User: The target is a PKD domain-containing protein from Nocardioidaceae.

Target sequence: MTPGLVLTALRRIGLPALEAHTQPADKTLVNFATIFYTDPQPFARTLTLLGRRVQVQARPASYTWHYGDGTSTTTATPGAPYPAKDVTHSYTDAHITVQASVDATYTARFRVGNGGWQDIADTVTITGPGSALRISEATAVLSGDY

Starting antibody Fv, each chain numbered sequentially: VH: QVQLQESGPGLVKPSETLSLTCTVSGFSLDDYNWHWVRQAPGKGLEWLGVILFEETTVYNTPFTSRLTISVDTSKNQFSLKLSSVTAADTAVYYCAREDDIGALHWGQGTLVTVSS VL: EIVLTQSPDFQSVTPKEKVTITCRASQSVSKNLHWYQQKPDQSPKLLIKHASRLESGIPSRFSGSGSGTDFTLTINSLEAEDAATYYCQQNYKRPYTFGQGTKLEIK

The predicted pose of the binder on its target:
Amino acid sequence: MTPGLVLTALRRIGLPALEAHTQPADKTLVNFATIFYTDPQPFARTLTLLGRRVQVQARPASYTWHYGDGTSTTTATPGAPYPAKDVTHSYTDAHITVQASVDATYTARFRVGNGGWQDIADTVTITGPGSALRISEATAVLSGDY
Amino acid sequence: QVQLQESGPGLVKPSETLSLTCTVSGFSLDDYNWHWVRQAPGKGLEWLGVILFEETTVYNTPFTSRLTISVDTSKNQFSLKLSSVTAADTAVYYCAREDDIGALHWGQGTLVTVSS
Amino acid sequence: EIVLTQSPDFQSVTPKEKVTITCRASQSVSKNLHWYQQKPDQSPKLLIKHASRLESGIPSRFSGSGSGTDFTLTINSLEAEDAATYYCQQNYKRPYTFGQGTKLEIK
């Protein structure tokens, strides 16, 4: 049983793609520090490979945020909603809609039968789906009760 | 043969902690993922959480602040504690084993009523 | 979270007829979808795993198909004991979610 065989099995199963979430949701303001976060999806499964019972664990170790404006950052944290500000991004162009996404880079380990856990040196990166985010200006609209 | 058996009090008072135990036979807890699921009377199934190979717990979002899943390896049992219960927590509670494909194999279920 | 929508919610059926129940996922779950049967006052029982694999001990009149977002449970010749509520469930992403259920009754 080799790490390569286990990785091939993981790629065939498909590790979870993560969704990017924002606060505020769906719409934010230019020059406003928009909060980004995602829900990590730790993976664990018992597989049968080459007639052997193999336990596999994988978890996100890093997150690459694509803000949809041509910029990106990589963090070790999945972010968090307010009041945390672990991951934020400010947009400079208004009156557009961007597609924000987050890619998860998973690390994994496996165990054959009742043996010890073995770390897998290679990682697996899973591209996340886009989430639409509208960028508006703070001074663009007056309604009576400002 | 029963492989998963839920046990615990059938009646819990509001604001108290609901506590259940699942006794496992025929399987070692460190070999599989173990789940709790509930079903309010006349309603559908609601996933509560999982413990992965006795290590990592993952809870459904509404329960993150109230739910604890734990294991007792010496008794081959895993447990659920749900704090600050209300009448909305009245349900049949099931423990379940996740198999090699990720499908669930269910215990018999136990009804817990939250009432004064 | 991934929402599973079953159709129909309820169906009254005649024995020996073919019954089809659908489950639609709000995003792809690949083949990570399972079907359960629940009779009144019983725990759910696994019927079909991984979209199309029949569980050991389940009658061959049950079958499953689909991948991605659209899944089907079929009962080819309905029997009286098949009156139950049927649930689909995904295990692709946590939280794991269930369909709202499809109740089958015998006419």
């Amino acid at each position: 049983m080799t790490p390569g065989l286990v990785l091939t099995a993981l790629r065939r199963i498909g590790l979870p793609a993560l969704e990017a979430h924002t606060q505020p949701a769906d719409k934010t303001l230019v020059n406003f520090a928009t909060i980004f976060y995602t829900d990590p999806q730790p993976f664990a499964r018992t597989l049968t490979l080459l007639g052997r019972r193999v336990q596999v664990q994988a978890r996100p170790a890093s997150y690459t945020w694509h803000y949809g404006d041509g910029t990106s950052t990589t963090t070790a944290t999945p972010g968090a909603p307010y009041p945390a500000k672990d991951v934020t991004h400010s947009y400079t162009d208004a009156h557009i809609t961007v597609q924000a996404s987050v890619d998860a880079t998973y690390t994994a380990r496996f165990r054959v039968g009742n043996g010890g856990w073995q770390d897998i040196a290679d990682t697996v990166t899973i591209t996340g789906p886009g989430s639409a985010l509208r960028i508006s200006e703070a001074t663009a609209v007056l309604s009576g009760d400002y | 043969q029963v492989q998963l058996q839920e046990s615990g009090p059938g009646l819990v008072k509001p604001s108290e902690t609901l506590s259940l135990t699942c006794t496992v036979s025929g399987f070692s807890l460190d070999d599989y993922n173990w789940h709790w699921v509930r079903q309010a009377p006349g309603k559908g199934l609601e996933w509560l959480g999982v413990i992965l190979f006795e290590e990592t717990t993952v809870y459904n979002t509404p329960f993150t602040s109230r739910l604890t899943i734990s294991v007792d390896t010496s008794k081959n049992q895993f447990s659920l504690k749900l704090s600050s219960v209300t009448a909305a927590d009245t349900a049949v509670y099931y423990c379940a084993r996740e198999d090699d494909i990720g499908a669930l194999h269910w215990g018999q279920g136990t009804l817990v009523t939250v009432s004064s | 979270e991934i929402v599973l929508t079953q159709s129909p919610d309820f169906q009254s059926v005649t024995p020996k007829e073919k019954v089809t129940i659908t489950c639609r996922a709000s995003q792809s779950v690949s083949k990570n979808l399972h079907w359960y049967q629940q009779k009144p006052d019983q725990s759910p029982k696994l019927l079909i795993k991984h979209a199309s694999r029949l569980e050991s001990g389940i009658p061959s009149r049950f079958s499953g198909s689909g991948s991605g977002t659209d899944f089907t449970l079929t009962i080819n010749s309905l029997e009286a004991e098949d009156a139950a509520t049927y649930y689909c469930q995904q295990n692709y992403k946590r939280p794991y979610t269930f369909g709202q259920g499809t109740k089958l009754e015998i006419k």

Reply: Every structure and binding outcome discussed here is a computational prediction rather than a measurement.

User: In the first trial, would heavy-chain D31Q+E55Y+D100L improve on the starting design?

Reply: No, it is a large predicted setback. Originally, heavy-chain D31 and E55 form salt bridges with target R53 and R109, and heavy-chain D100 hydrogen-bonds to target T48. The variant cannot be placed reliably. Losing negative charge near arginines may hurt, but no single change can be blamed.

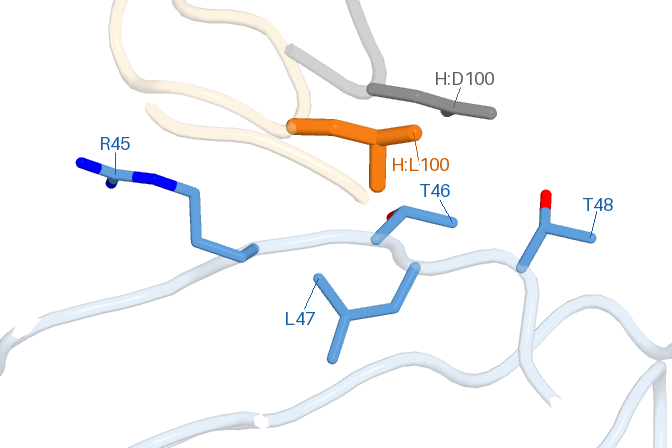
Heavy-chain D100L near target L47 and T48, with the old side chain gray, the new one orange and target residues blue. These views use one predicted model apiece and draw its polar contacts as dashes; the text goes by what most predictions agree on, which may be fewer bonds.

User: True or false: heavy-chain D100W alone changes binding very little.

Reply: False; predicted binding deteriorates sharply. Aspartate hydrogen-bonds to target T48, whereas tryptophan leaves the binding arrangement uncertain. The position may need something small or acidic.

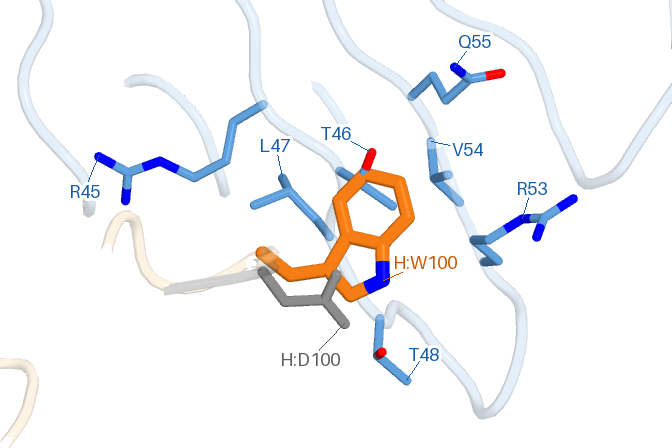
Heavy-chain D100W, overlaid on the earlier pose, near target L47 and T48.

User: Is heavy-chain N33D worse at binding than the best design so far?

Reply: Yes, it is predicted to be much worse. The asparagine hydrogen-bonds to the backbone of target A44, and no dependable pose emerges with aspartate. Though similar in size, aspartate lacks the amide's hydrogen-bond donor, a plausible cause.

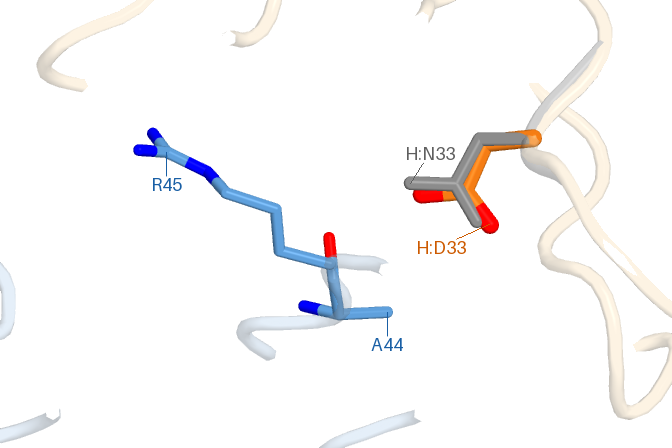
Heavy-chain N33D, overlaid on the earlier pose, beside target A44 and R45.

User: What's the binding verdict on light-chain Y92L?

Reply: Unfavorable: weaker predicted binding. This CDR-L3 tyrosine rests against P16 in a target loop, while leucine only grazes target G14 and P16. Heavy-chain E55 also loses its hydrogen bond to target Q57. A flat aromatic ring probably fits the proline better.

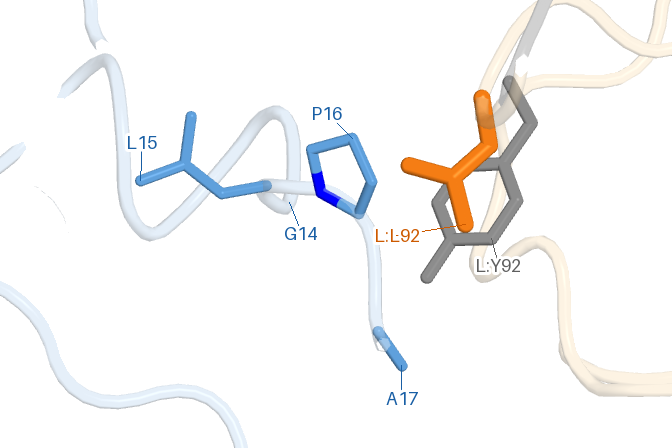
Light-chain Y92L beside target G14 and P16.

User: Would switching to heavy-chain D31A+V58R improve our hit?

Reply: No, the prediction is a major setback. Heavy-chain D31 pairs with target R53 and heavy-chain V58 brushes target P42, but the variant's contacts are uncertain. Either the missing acid or the bulky new arginine could be responsible.

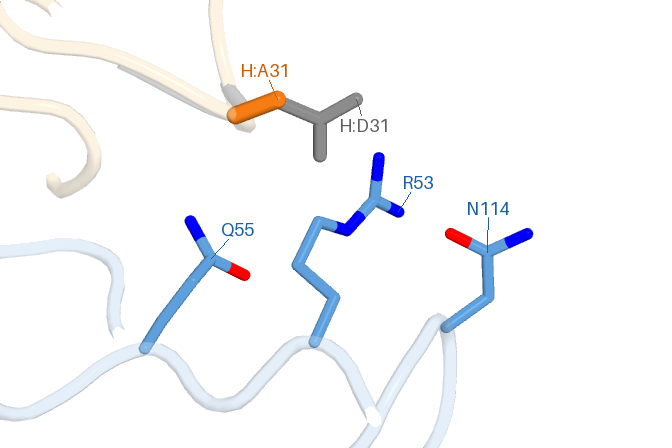
Heavy-chain D31A, overlaid on the earlier pose, near target R53 and Q55.

User: True or false: heavy-chain F53L makes little difference to binding.

Reply: True, as modelled. This CDR-H2 phenylalanine lies against target A44, R45, Q55, Q57 and W117, and leucine retains the A44, R45 and Q55 contacts. Polar contacts shift too: heavy-chain E54 and E98 gain salt bridges as heavy-chain D30 and E55 lose theirs. A smaller hydrophobic residue seems adequate, but the change is not kept.

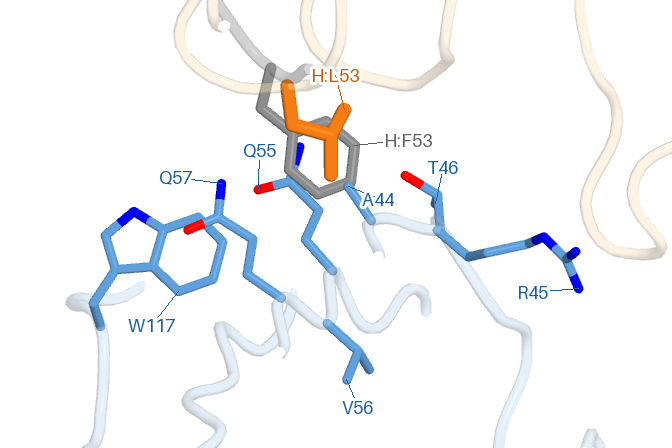
Heavy-chain F53L among target A44, R45, Q55, Q57 and W117.

User: Does heavy-chain L52M + light-chain N91W bind worse than the best design so far?

Reply: Yes, far worse in the prediction. Beforehand, the leucine sits against target A44 and the asparagine just reaches target R45; afterwards, no convincing pose appears. Tryptophan might crowd the interface, but this trial cannot separate the changes.

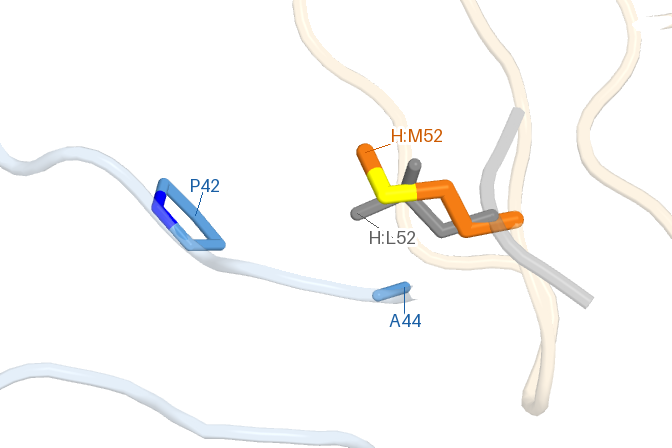
Heavy-chain L52M, overlaid on the earlier pose, near target P42 and A44.

User: What's the verdict on heavy-chain F53N?

Reply: Unfavorable: binding is expected to weaken. Phenylalanine covers the target strands around A44 and Q55, while the asparagine variant has no trustworthy placement. Since leucine is tolerated, hydrophobic character appears to matter more than aromaticity.

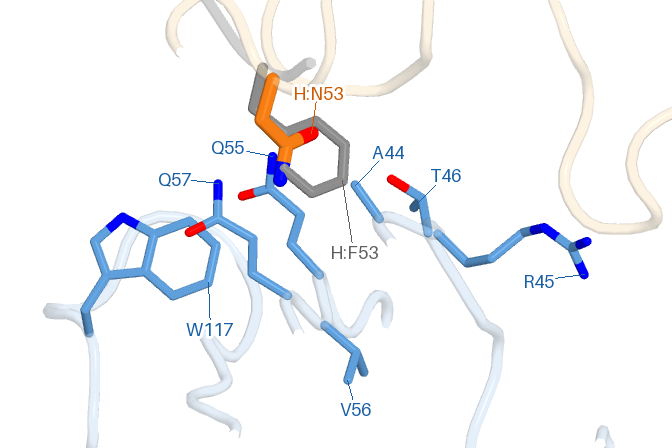
Heavy-chain F53N near target A44, R45 and Q55.

User: Would swapping the best design so far for light-chain N91S+R94Y improve our hit?

Reply: Yes, a large predicted improvement. At light-chain position 91, a glancing contact with target R45 becomes a hydrogen bond from the serine's backbone. Light-chain Y94 keeps arginine's backbone bond to target Q41 and trades a hydrogen bond to target P42 for packing against both residues. Heavy-chain L52 now meets target P42, heavy-chain D100 meets target L47, and heavy-chain E98 forms a salt bridge with target R45. The pair may seat both chains better, and both changes carry forward.

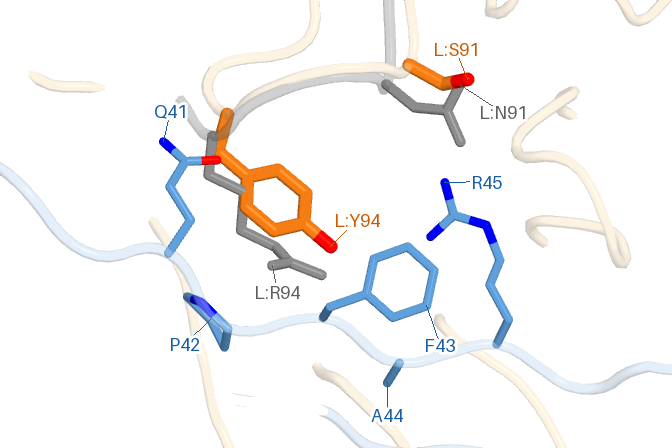
Light-chain N91S+R94Y beside target Q41, P42 and R45.

User: True or false: on this new background, heavy-chain D100Y changes binding very little.

Reply: False; computed binding deteriorates greatly. Both residues lie against target L47, so the contacts don't explain the drop. As with tryptophan, added bulk or lost charge may be the cause.

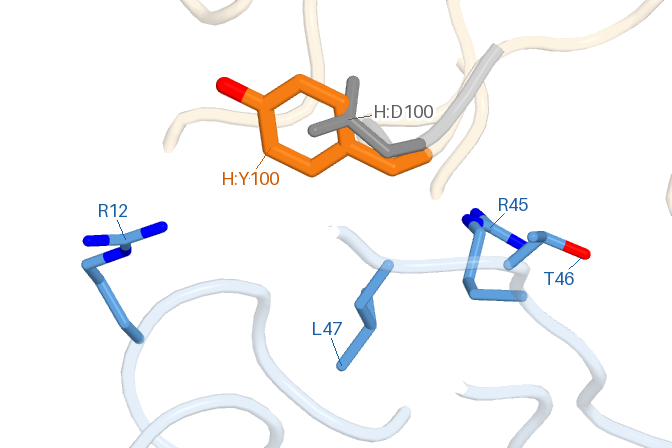
Heavy-chain D100Y near target R45 and L47.

User: Is light-chain Y94S worse than the best design so far?

Reply: Yes, predicted binding is much weaker. Tyrosine leans on target Q41 and P42, and with serine the complex has no well-defined pose. Serine is probably too small to cover that loop.

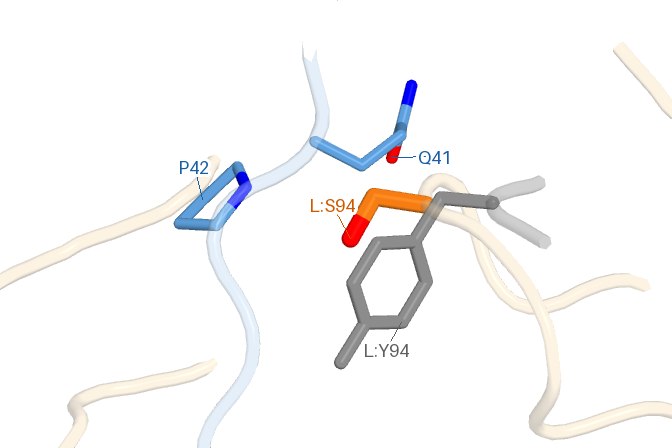
Light-chain Y94S beside target Q41 and P42.

User: What's the binding verdict on light-chain Y94Q?

Reply: Unfavorable: far weaker modelled binding. Glutamine preserves the backbone hydrogen bond and packing with target Q41 but loses target P42. Together with serine's result, this suggests that the aromatic side chain matters and the backbone bond is not enough.

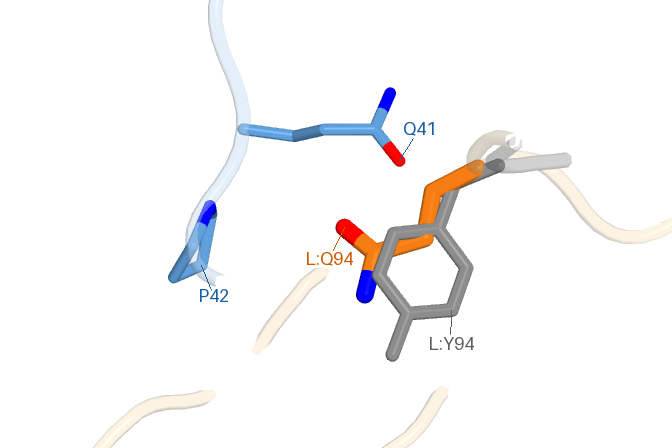
Light-chain Y94Q beside target Q41 and P42.

User: Would adopting light-chain N32L improve our hit?

Reply: Yes, a large improvement is predicted. This CDR-L1 asparagine hydrogen-bonds to the backbone of I13 in a target helix, while leucine only skims target I13, G14 and R45. The backbone of heavy-chain D100 gains a hydrogen bond to target R45, which may help, though the contacts hardly explain so large a gain. The change is kept.

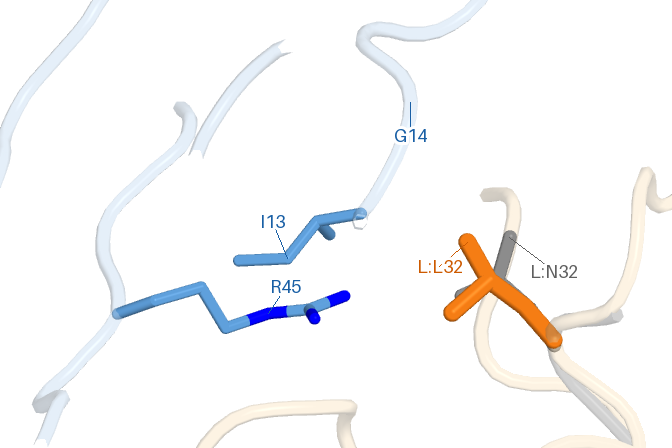
Light-chain N32L near target I13, G14 and R45.

User: True or false: heavy-chain E54D + light-chain L32N+R53E changes binding very little.

Reply: False; predicted binding improves. The shorter heavy-chain D54 still hydrogen-bonds to target Q57, and light-chain N32 regains its bond to target I13. Light-chain R53 has no stable target contact, but glutamate there forms a salt bridge with target R12. Light-chain H50 also engages that arginine, and heavy-chain T56 settles against target P42.

The charge reversal plausibly suits the helix, but no change is isolated, so this does not show that asparagine beats leucine. All three carry forward.

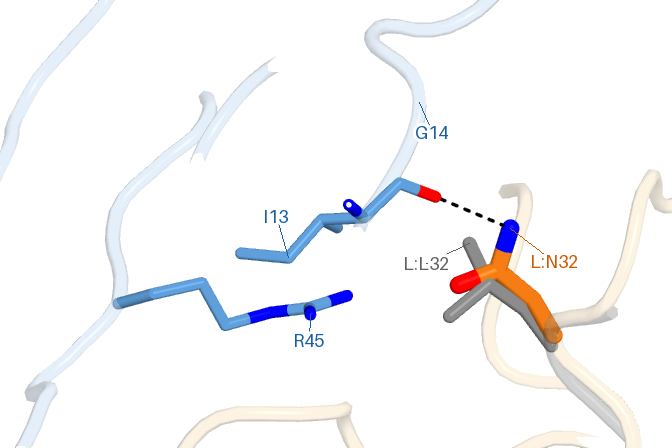
Light-chain L32N near target I13, G14 and R45.

User: Is heavy-chain D30S+I101T worse at binding than the best design so far?

Reply: No, it is predicted to be about equivalent. Heavy-chain position 30 bonds to target Q55 through its backbone, which serine preserves. Heavy-chain I101 rests on target I13, whereas threonine only brushes target R45. Light-chain H50 and E53 release target R12, while heavy-chain L52 gains packing with target A44 and light-chain Y92 bonds to the backbone of target L15. Gains may offset losses, and the changes are not kept.

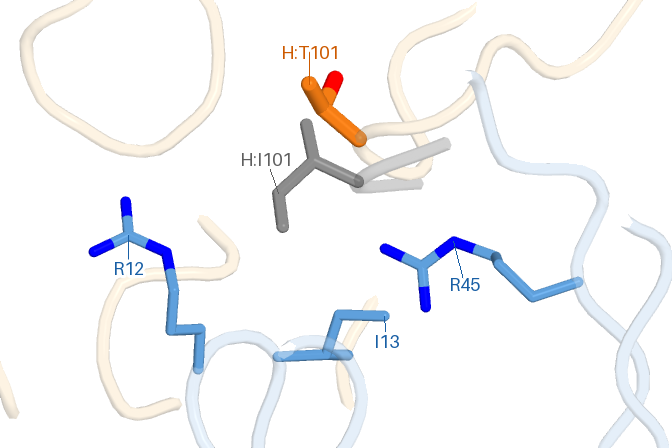
Heavy-chain I101T near target R12, I13 and R45.

User: Which design is best overall?

Reply: The one carrying heavy-chain E54D + light-chain R53E+N91S+R94Y. It is predicted to bind far better than the start, with a confidently modelled interface.

Its sequence: VH: QVQLQESGPGLVKPSETLSLTCTVSGFSLDDYNWHWVRQAPGKGLEWLGVILFDETTVYNTPFTSRLTISVDTSKNQFSLKLSSVTAADTAVYYCAREDDIGALHWGQGTLVTVSS VL: EIVLTQSPDFQSVTPKEKVTITCRASQSVSKNLHWYQQKPDQSPKLLIKHASELESGIPSRFSGSGSGTDFTLTINSLEAEDAATYYCQQSYKYPYTFGQGTKLEIK

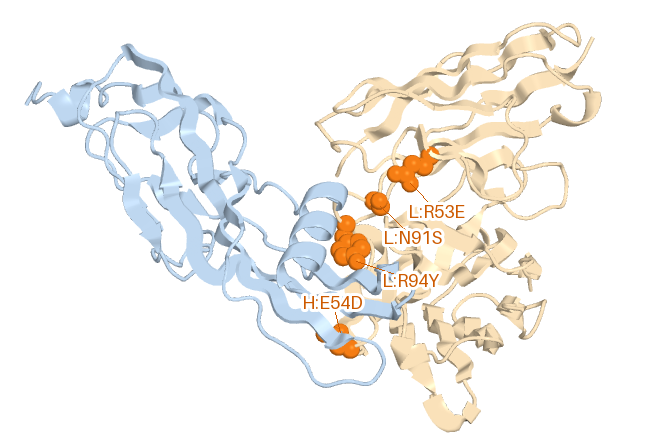
The final complex, with the target pale blue, the binder pale orange and side chains that differ from the start as orange spheres.

User: What does this target want from a binder?

Reply: The predictions favor acids facing its arginines: heavy-chain D31 at target R53, heavy-chain E98 at target R45 and light-chain E53 at target R12. None is tested alone, and the R12 bridge appears dispensable when other contacts form.

They also favor tyrosine at light-chain 92, against target P16, and at light-chain 94, against the target's Q41 loop, accompanied by light-chain S91. Along the target strands, they prefer a hydrogen-bond donor at heavy-chain 33, phenylalanine or leucine at heavy-chain 53, and the small, acidic aspartate at heavy-chain 100. Light-chain 32 can hold leucine or asparagine, depending on context.

The substitutions to avoid, by these predictions, are large aromatics at heavy-chain 100, aspartate at heavy-chain 33, asparagine at heavy-chain 53, leucine at light-chain 92, and smaller polar residues at light-chain 94.